# Designing an antibody Fv against a Campylobacter jejuni VRR-NUC domain-containing protein

Target sequence: MLEKSIQSNLIKFLNNKGHYVVKVIQATKAGIPDVLACINGKFVGIECKTPKTKSNVSDLQKYNLDKISKAGGIAIVYYGQDLEEFYETITTSN

Starting Fv, with VH and VL each numbered sequentially: VH: QVQLVQSGAEVRKPGASVTVSCKTSGYRFTVGPIVWVRQAPGQGLEWMGVIDLYLKETYFAQKFKGRVTLTRDTSTSTVFMELSSLRSDDTAIYYCARDRRQYVSFYGFIHLAFWGQGTLVTVSS VL: DIVMTQSPLSLPVTPGEAASISCRSSQSLSKSDIMIYLDWYLQKPGQSPQLLIYLASDRYTGVPHRFSGSGSGTEFTLKISRVEAEDVGVYYCMQQYKGFTFGQGTKVEIK

Predicted starting complex, target first:
Amino acid sequence: MLEKSIQSNLIKFLNNKGHYVVKVIQATKAGIPDVLACINGKFVGIECKTPKTKSNVSDLQKYNLDKISKAGGIAIVYYGQDLEEFYETITTSN
Amino acid sequence: QVQLVQSGAEVRKPGASVTVSCKTSGYRFTVGPIVWVRQAPGQGLEWMGVIDLYLKETYFAQKFKGRVTLTRDTSTSTVFMELSSLRSDDTAIYYCARDRRQYVSFYGFIHLAFWGQGTLVTVSS
Amino acid sequence: DIVMTQSPLSLPVTPGEAASISCRSSQSLSKSDIMIYLDWYLQKPGQSPQLLIYLASDRYTGVPHRFSGSGSGTEFTLKISRVEAEDVGVYYCMQQYKGFTFGQGTKVEIK
Repeated sequence: MLEKSIQSNLIKFLNNKGHYVVKVIQATKAGIPDVLACINGKFVGIECKTPKTKSNVSDLQKYNLDKISKAGGIAIVYYGQDLEEFYETITTSN
Repeated sequence: QVQLVQSGAEVRKPGASVTVSCKTSGYRFTVGPIVWVRQAPGQGLEWMGVIDLYLKETYFAQKFKGRVTLTRDTSTSTVFMELSSLRSDDTAIYYCARDRRQYVSFYGFIHLAFWGQGTLVTVSS
Repeated sequence: DIVMTQSPLSLPVTPGEAASISCRSSQSLSKSDIMIYLDWYLQKPGQSPQLLIYLASDRYTGVPHRFSGSGSGTEFTLKISRVEAEDVGVYYCMQQYKGFTFGQGTKVEIK
């Protein structure tokens, strides 16, 4: 499955849950996550990958994900796993 | 409160195997890597391997490749480190550790904020 | 493998004095100025290690501001501006640019 399809399916899924979701096309910061969302009052940055590329995160992507986490947001990779399982991962508290 | 609670001390003879468990709580078990580090008596810290529970991958220090097996039991939120073909210089305290970030799984980008209490493994003839 | 070399290996200090610990890597720990793959840990007597500094200079939550980290490339420094009795223990730098490698440790003790 192509990364664009994985990303598109994720965006559709999160919109269907009633969240505010945007696909990043261009931004003033380089290497920010592909998908930004507000989910239950949390800033969520989601870097989209394929199952074969799930470990391939660039230094700039790592930097931005770390800054999101430091600010109290959720920073995570989505690599095409089951969407309900992924959603539970990011919406269930510790 | 994130906790990593390890199994108790072990004594083994050379050539045997040992398994150390690391039971986790206070965070989502299926997210993020667990790192194994050991410390021989009077010595520094030495990395052994990583099990990434989110990416479902394992990575090992070259020194331990072939001797270390990392496994998990999701039903008990526990990871296991098995070291085989034990030698006397494997006598050490073995630690499990993890990052504070619940949702981030990146090889080479892991800050070990939470550590288990350590498990002493003694290998003697 | 990347070799991490700490100096000094033993550092007796007087309470209230500053302390400085150096860490040198055999290879650069960054491809750019963005990510610096160097962390600092403290192991107090009889305890598990604890994270102090990550990414060369970022203090972990709850770490006192008297601890500061700096450096890039192959040269890194941990400073304690005013050493307190609770700061005794062994300090380790750790690289994670290629695998994980700890330095030999620097034992800080009150003289």

All structures and outcomes here are computed rather than measured, with each effect judged by comparing predicted interfaces.

## VH F106W/F109M and VL M35L

Q: How do these changes in CDR-H3 and CDR-L1 compare with the starting design, our first reference?

A: The variant ranks higher and becomes the reference. VH 106 has no steady contact as either residue. VH M109 keeps target K62 but loses D66, while VL L35 keeps target D59 and K62 but loses Y63. The benefit may lie elsewhere: VH R100 gains a salt bridge to target D66, VH V31 meets target T89, and VL I34 meets target D59. No single change can be credited.

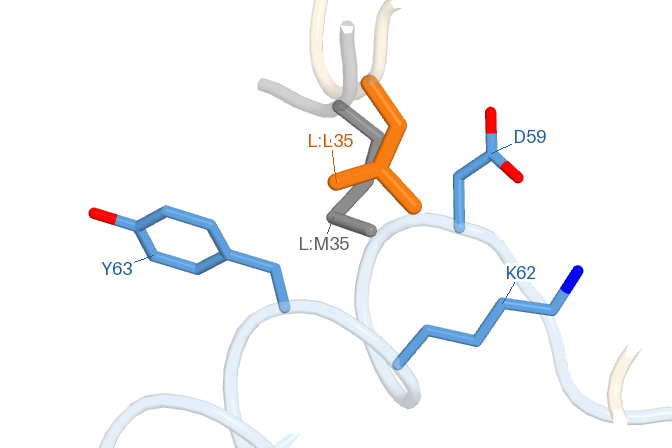
VL M35L beside target D59, K62 and Y63, with the old side chain gray, the new one orange and the target blue. In every panel, a dashed line is a polar contact in that particular model; the description keeps to bonds found in a majority of the models.

## VH R28D

Q: What follows from reversing this CDR-H1 charge?

A: It ranks far lower. VH R28 packs and hydrogen-bonds with target T89 and T92, whereas aspartate only grazes T92 and N94. The VH R100 salt bridge also disappears. A short acid may be unwelcome so near target E88.

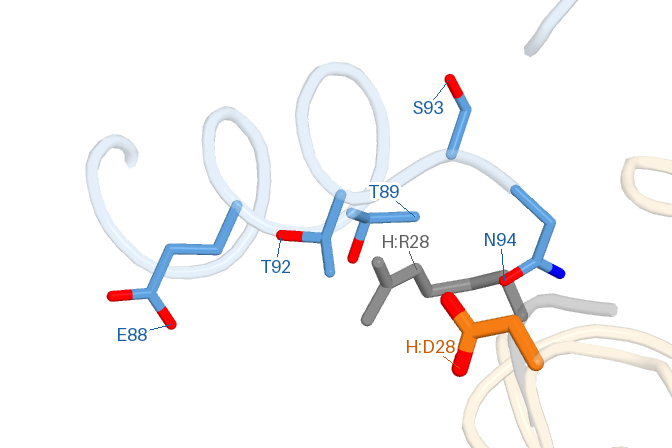
VH R28D with target E88, T89, T92, S93 and N94.

## VH L55Y/R101Q and VL Y54W

Q: How do larger aromatics in CDR-H2 and the VL framework fare alongside a neutral residue in CDR-H3?

A: Together they rank far lower. Each position keeps its packing but sheds a polar bond: VH 55 its backbone hydrogen bond to target K54, VH 101 its salt bridge to target D66, and VL 54 its hydrogen bond to target K70. Any of these losses could contribute.

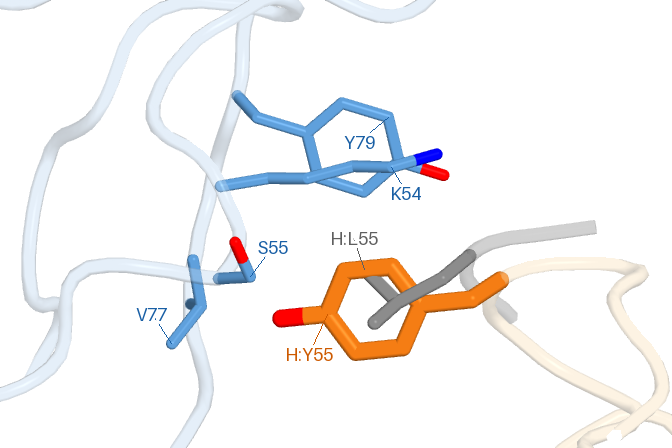
VH L55Y with target K54, S55, V77 and Y79.

## VH H111N

Q: What does a small amide do at this CDR-H3 position?

A: It ranks higher and is carried forward. Neither residue steadily touches the target, but VH S105 now packs against target I76 and hydrogen-bonds to the V77 backbone. The effect is probably indirect, perhaps through the shape of the loop.

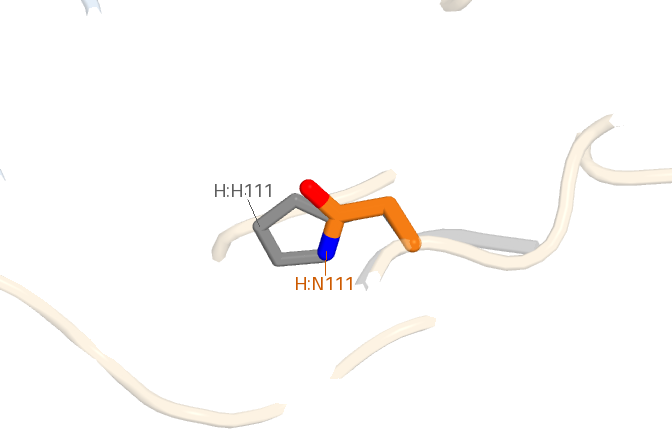
VH H111N, with no target residue near enough to draw.

## VH R28Q and VL L35D/Y37W

Q: What happens when both CDR1 loops change at once?

A: The variant ranks far below the reference. VH Q28 only skims target T89, T92 and N94, which arginine engages. VL D35 keeps target Y63 but loses K62 and D59, whose like charge may repel it. VL W37 still packs, but lacks tyrosine's hydrogen bonds to target D59 and K62. A new hydrogen bond from VH Y59 to target S55 evidently does not compensate.

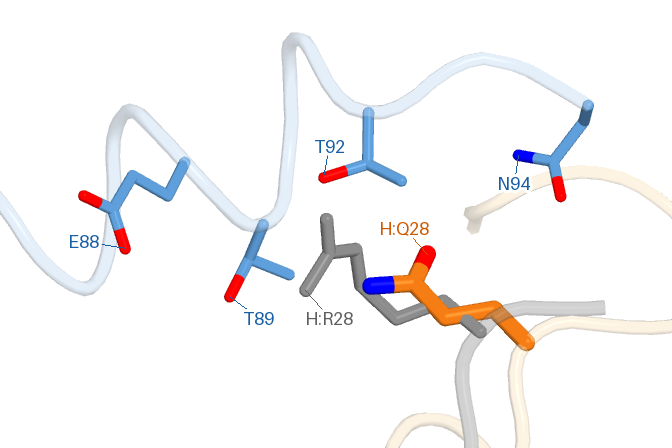
VH R28Q with target E88, T89, T92 and N94.

## VH V31A

Q: Does trimming this CDR-H1 side chain matter?

A: Yes, alanine ranks higher and joins the reference. Both residues merely brush target T89. However, VH Y103 gains packing and a backbone-directed hydrogen bond at T89, and VH K56 forms a salt bridge with target E85. Less bulk may let these neighbours settle closer.

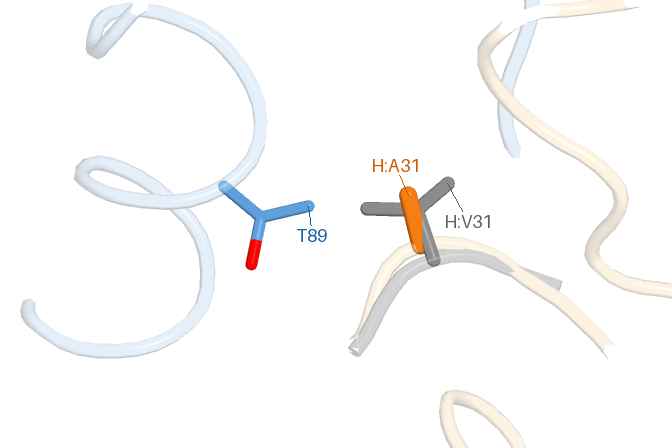
VH V31A with target T89.

## VH Y54E

Q: Can an acid replace this CDR-H2 tyrosine?

A: Glutamate ranks far lower. VH Y54 packs against target I76, Y79 and T89 and hydrogen-bonds with the V77 backbone, Y79 and Q81. Glutamate makes only glancing contact, and VH L55 and E57 lose interactions with target K54. This largely hydrophobic patch appears to need a ring's broad surface.

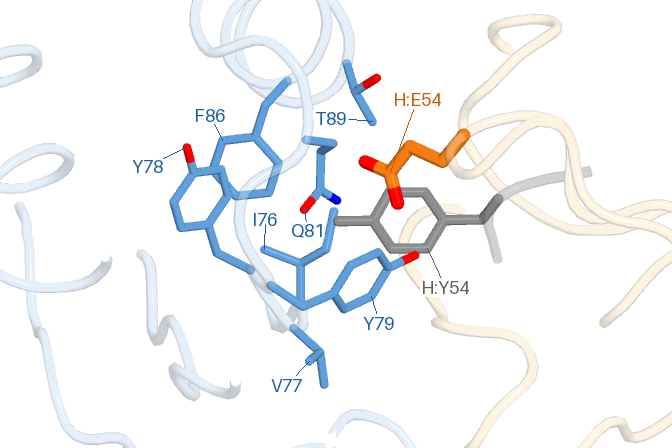
VH Y54E with target I76, V77, Y78, Y79, Q81, F86 and T89.

## VH Y27S/Y103F and VL Y37D

Q: What comes of replacing tyrosines in CDR-H1, CDR-H3 and CDR-L1?

A: This combination ranks far lower. VH S27 loses the backbone hydrogen bond to target N94. VH F103 retains target I74, I76 and T89, but loses I90 and, having no hydroxyl, the bond to the T89 backbone. VL D37 has no steady contact where tyrosine bonded to target D59 and K62. The salt bridges of VH K56 and E57 also vanish, and the causes cannot be separated.

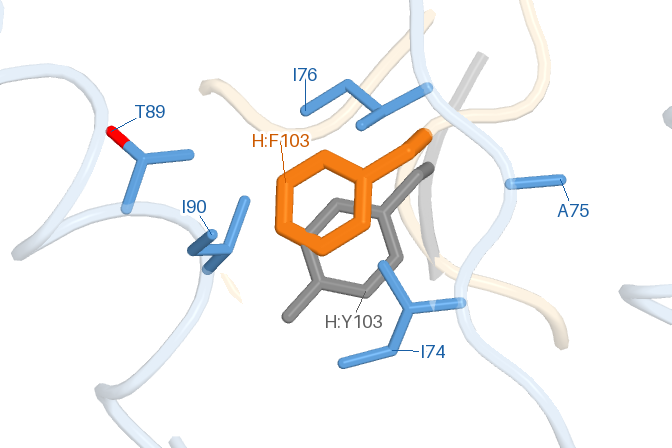
VH Y103F with target I74, A75, I76, T89 and I90.

## VH Y54W

Q: How does a larger ring suit this CDR-H2 site?

A: Tryptophan ranks lower, though less severely than glutamate. It preserves the backbone-mediated bonds to target V77 and Y79 and reaches F86, but gives up Y79 packing and the Q81 hydrogen bond. VH S105 and W106 lose contacts too, suggesting that the extra bulk disturbs CDR-H3.

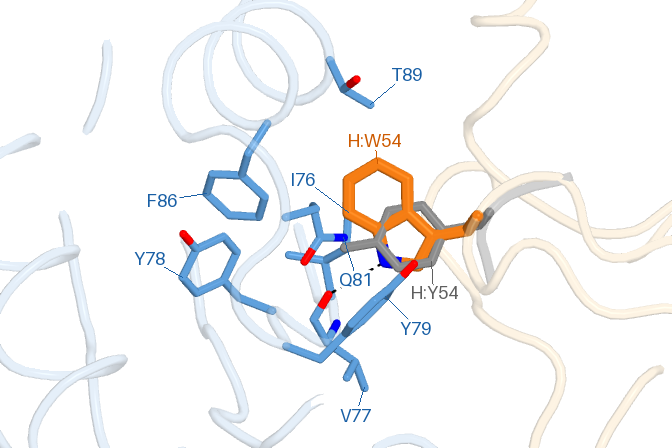
VH Y54W with target I76, V77, Y78, Y79, Q81, F86 and T89.

## VH R101T

Q: What does a short, neutral residue do in place of this CDR-H3 arginine?

A: The design ranks far lower. VH R101 forms a salt bridge with target D66 and packs against S69; threonine only grazes S69. VH S105 also lets go of target V77. Arginine's reach and charge probably help anchor the loop.

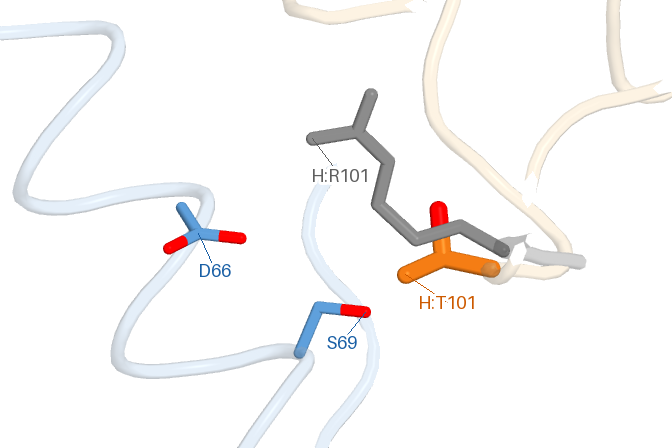
VH R101T with target D66 and S69.

## VH Y107L

Q: How does leucine compare with this CDR-H3 tyrosine?

A: The two rank about level, and the reference keeps tyrosine. The hydrogen bond to target K62 comes from the binder's backbone and survives, which likely explains the tolerance. Leucine's added packing against target S55 brings no clear benefit.

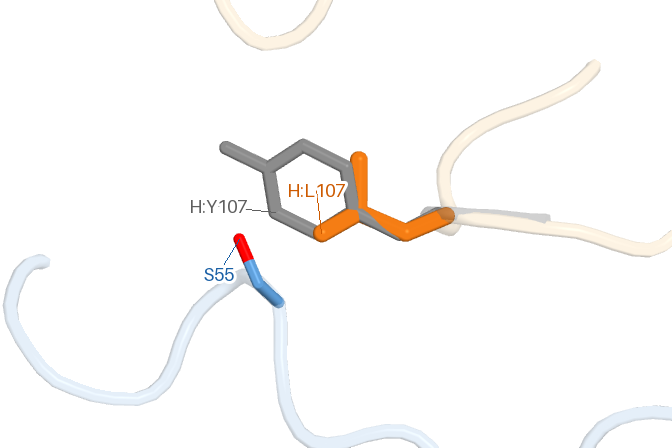
VH Y107L with target S55.

## VH R101T/Y103M and VL L35Y

Q: What if that threonine comes with further changes in CDR-H3 and CDR-L1?

A: Again the variant ranks far lower. VH T101 lacks the salt bridge to target D66. VH M103 merely brushes target A75, abandoning tyrosine's contacts with I74, I76, T89 and I90. VL Y35 keeps target K62 and Y63 but loses D59. Since VH R101T is so costly alone, the cost of the other changes remains uncertain.

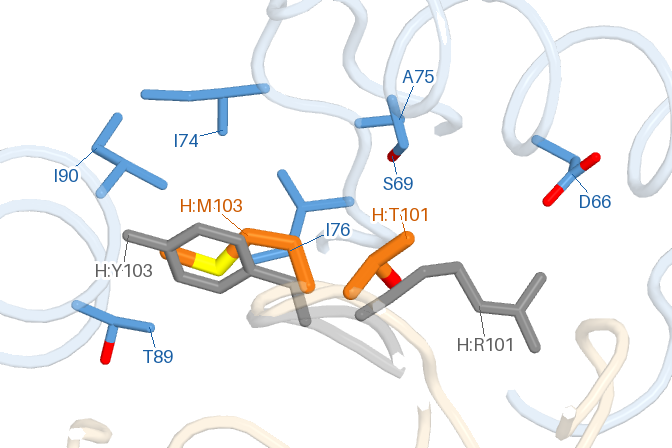
VH Y103M/R101T with target D66, S69, I74, A75, I76, T89 and I90.

## VL L55P

Q: How is proline received in CDR-L2?

A: It ranks far lower. Leucine only grazes target D66 and proline only grazes K70, so direct contacts explain little. VH R100 loses its salt bridge to target D66, and VH S105 its bond to target V77. Proline's rigid backbone may distort CDR-L2 and unsettle CDR-H3.

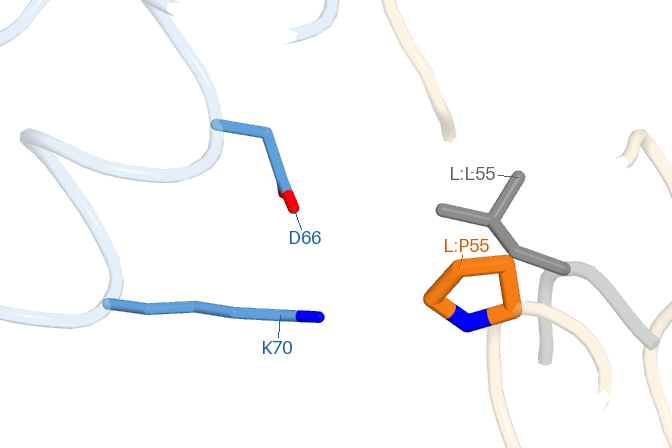
VL L55P with target D66 and K70.

## VH K56D

Q: What is the effect of turning this CDR-H2 base into an acid?

A: Aspartate ranks lower. Lysine pairs with target E85, while aspartate finds no steady partner and may be repelled by that glutamate. VH Y54 also loses its packing against target T89.

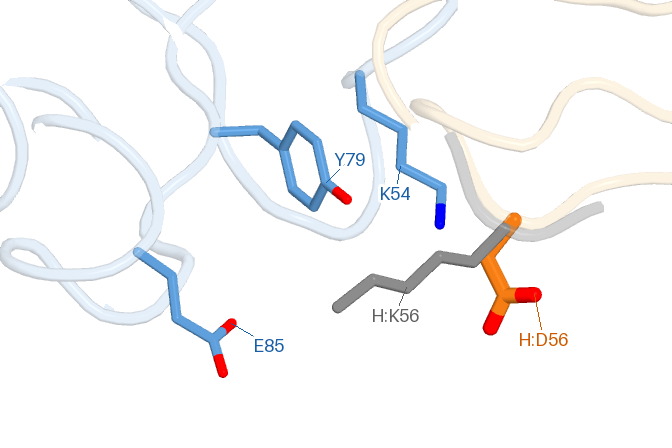
VH K56D with target K54, Y79 and E85.

## VH R28N

Q: How does asparagine fare at this CDR-H1 position?

A: It ranks about even with the reference, which retains arginine. Asparagine trades arginine's packing on target T89 and T92, and its bond to the T92 backbone, for hydrogen bonds to the E88 and T89 backbone. Set beside aspartate and glutamine, this suggests that well-placed hydrogen bonds matter more here than positive charge.

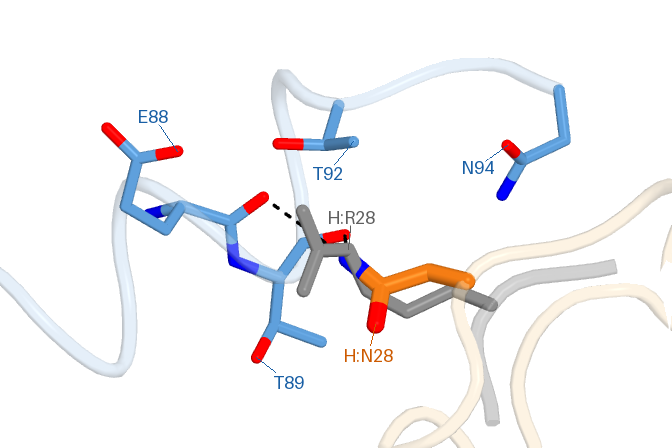
VH R28N with target E88, T89, T92 and N94.

## VL L35V

Q: Is a smaller hydrophobic residue enough here in CDR-L1?

A: The ranking is essentially unchanged, and leucine stays. Valine keeps target D59 but loses K62 and Y63, and VL I34 loses target D59. That packing seems to contribute little.

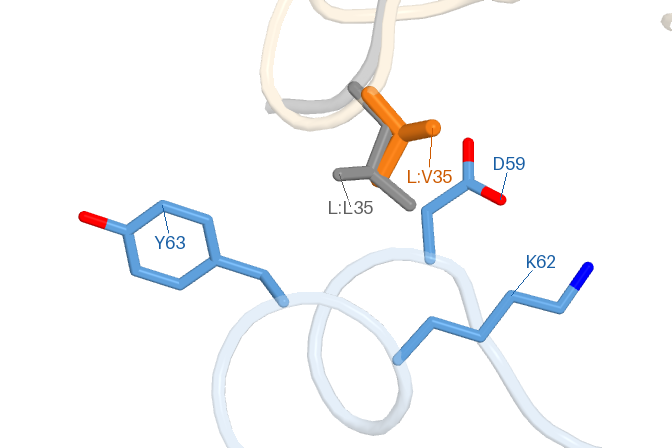
VL L35V with target D59, K62 and Y63.

## The resulting design

The best design carries VH V31A/F106W/F109M/H111N and VL M35L. It ranks far higher than the start, and its interface is predicted with confidence.

Final sequence: VH: QVQLVQSGAEVRKPGASVTVSCKTSGYRFTAGPIVWVRQAPGQGLEWMGVIDLYLKETYFAQKFKGRVTLTRDTSTSTVFMELSSLRSDDTAIYYCARDRRQYVSWYGMINLAFWGQGTLVTVSS VL: DIVMTQSPLSLPVTPGEAASISCRSSQSLSKSDILIYLDWYLQKPGQSPQLLIYLASDRYTGVPHRFSGSGSGTEFTLKISRVEAEDVGVYYCMQQYKGFTFGQGTKVEIK

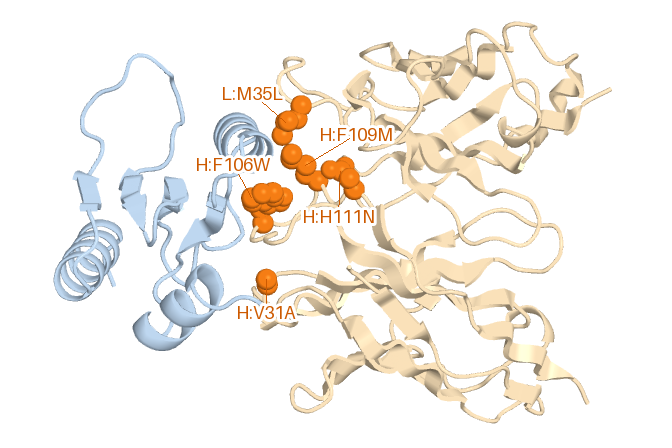
The final complex, with the target pale blue, the binder pale orange and side chains that differ from the start as orange spheres.

## What this target wants from a binder

The predictions favor tyrosine at VH 54, combining packing and hydrogen bonds around target I76, V77, Y79 and Q81. They favor positive side chains at VH 101 and VH 56, facing target D66 and E85, and a hydrogen-bond donor at VH 28, arginine or asparagine, near target T89.

Tyrosines at VH 103, against target I74, I76, T89 and I90, and at VL 37, against target D59 and K62, also appear to carry the interface, though neither is changed alone. Further support comes from VH R100 at target D66, VH W106 at target V57, K62 and L65, and VL Y54 and D58 at target K70.

Alanine at VH 31 and asparagine at VH 111 seem to help indirectly, while VH 107 tolerates leucine and VL 35 tolerates valine. The predictions argue against acids at VH 28, 54 and 56, tryptophan at VH 54, threonine at VH 101 and proline at VL 55.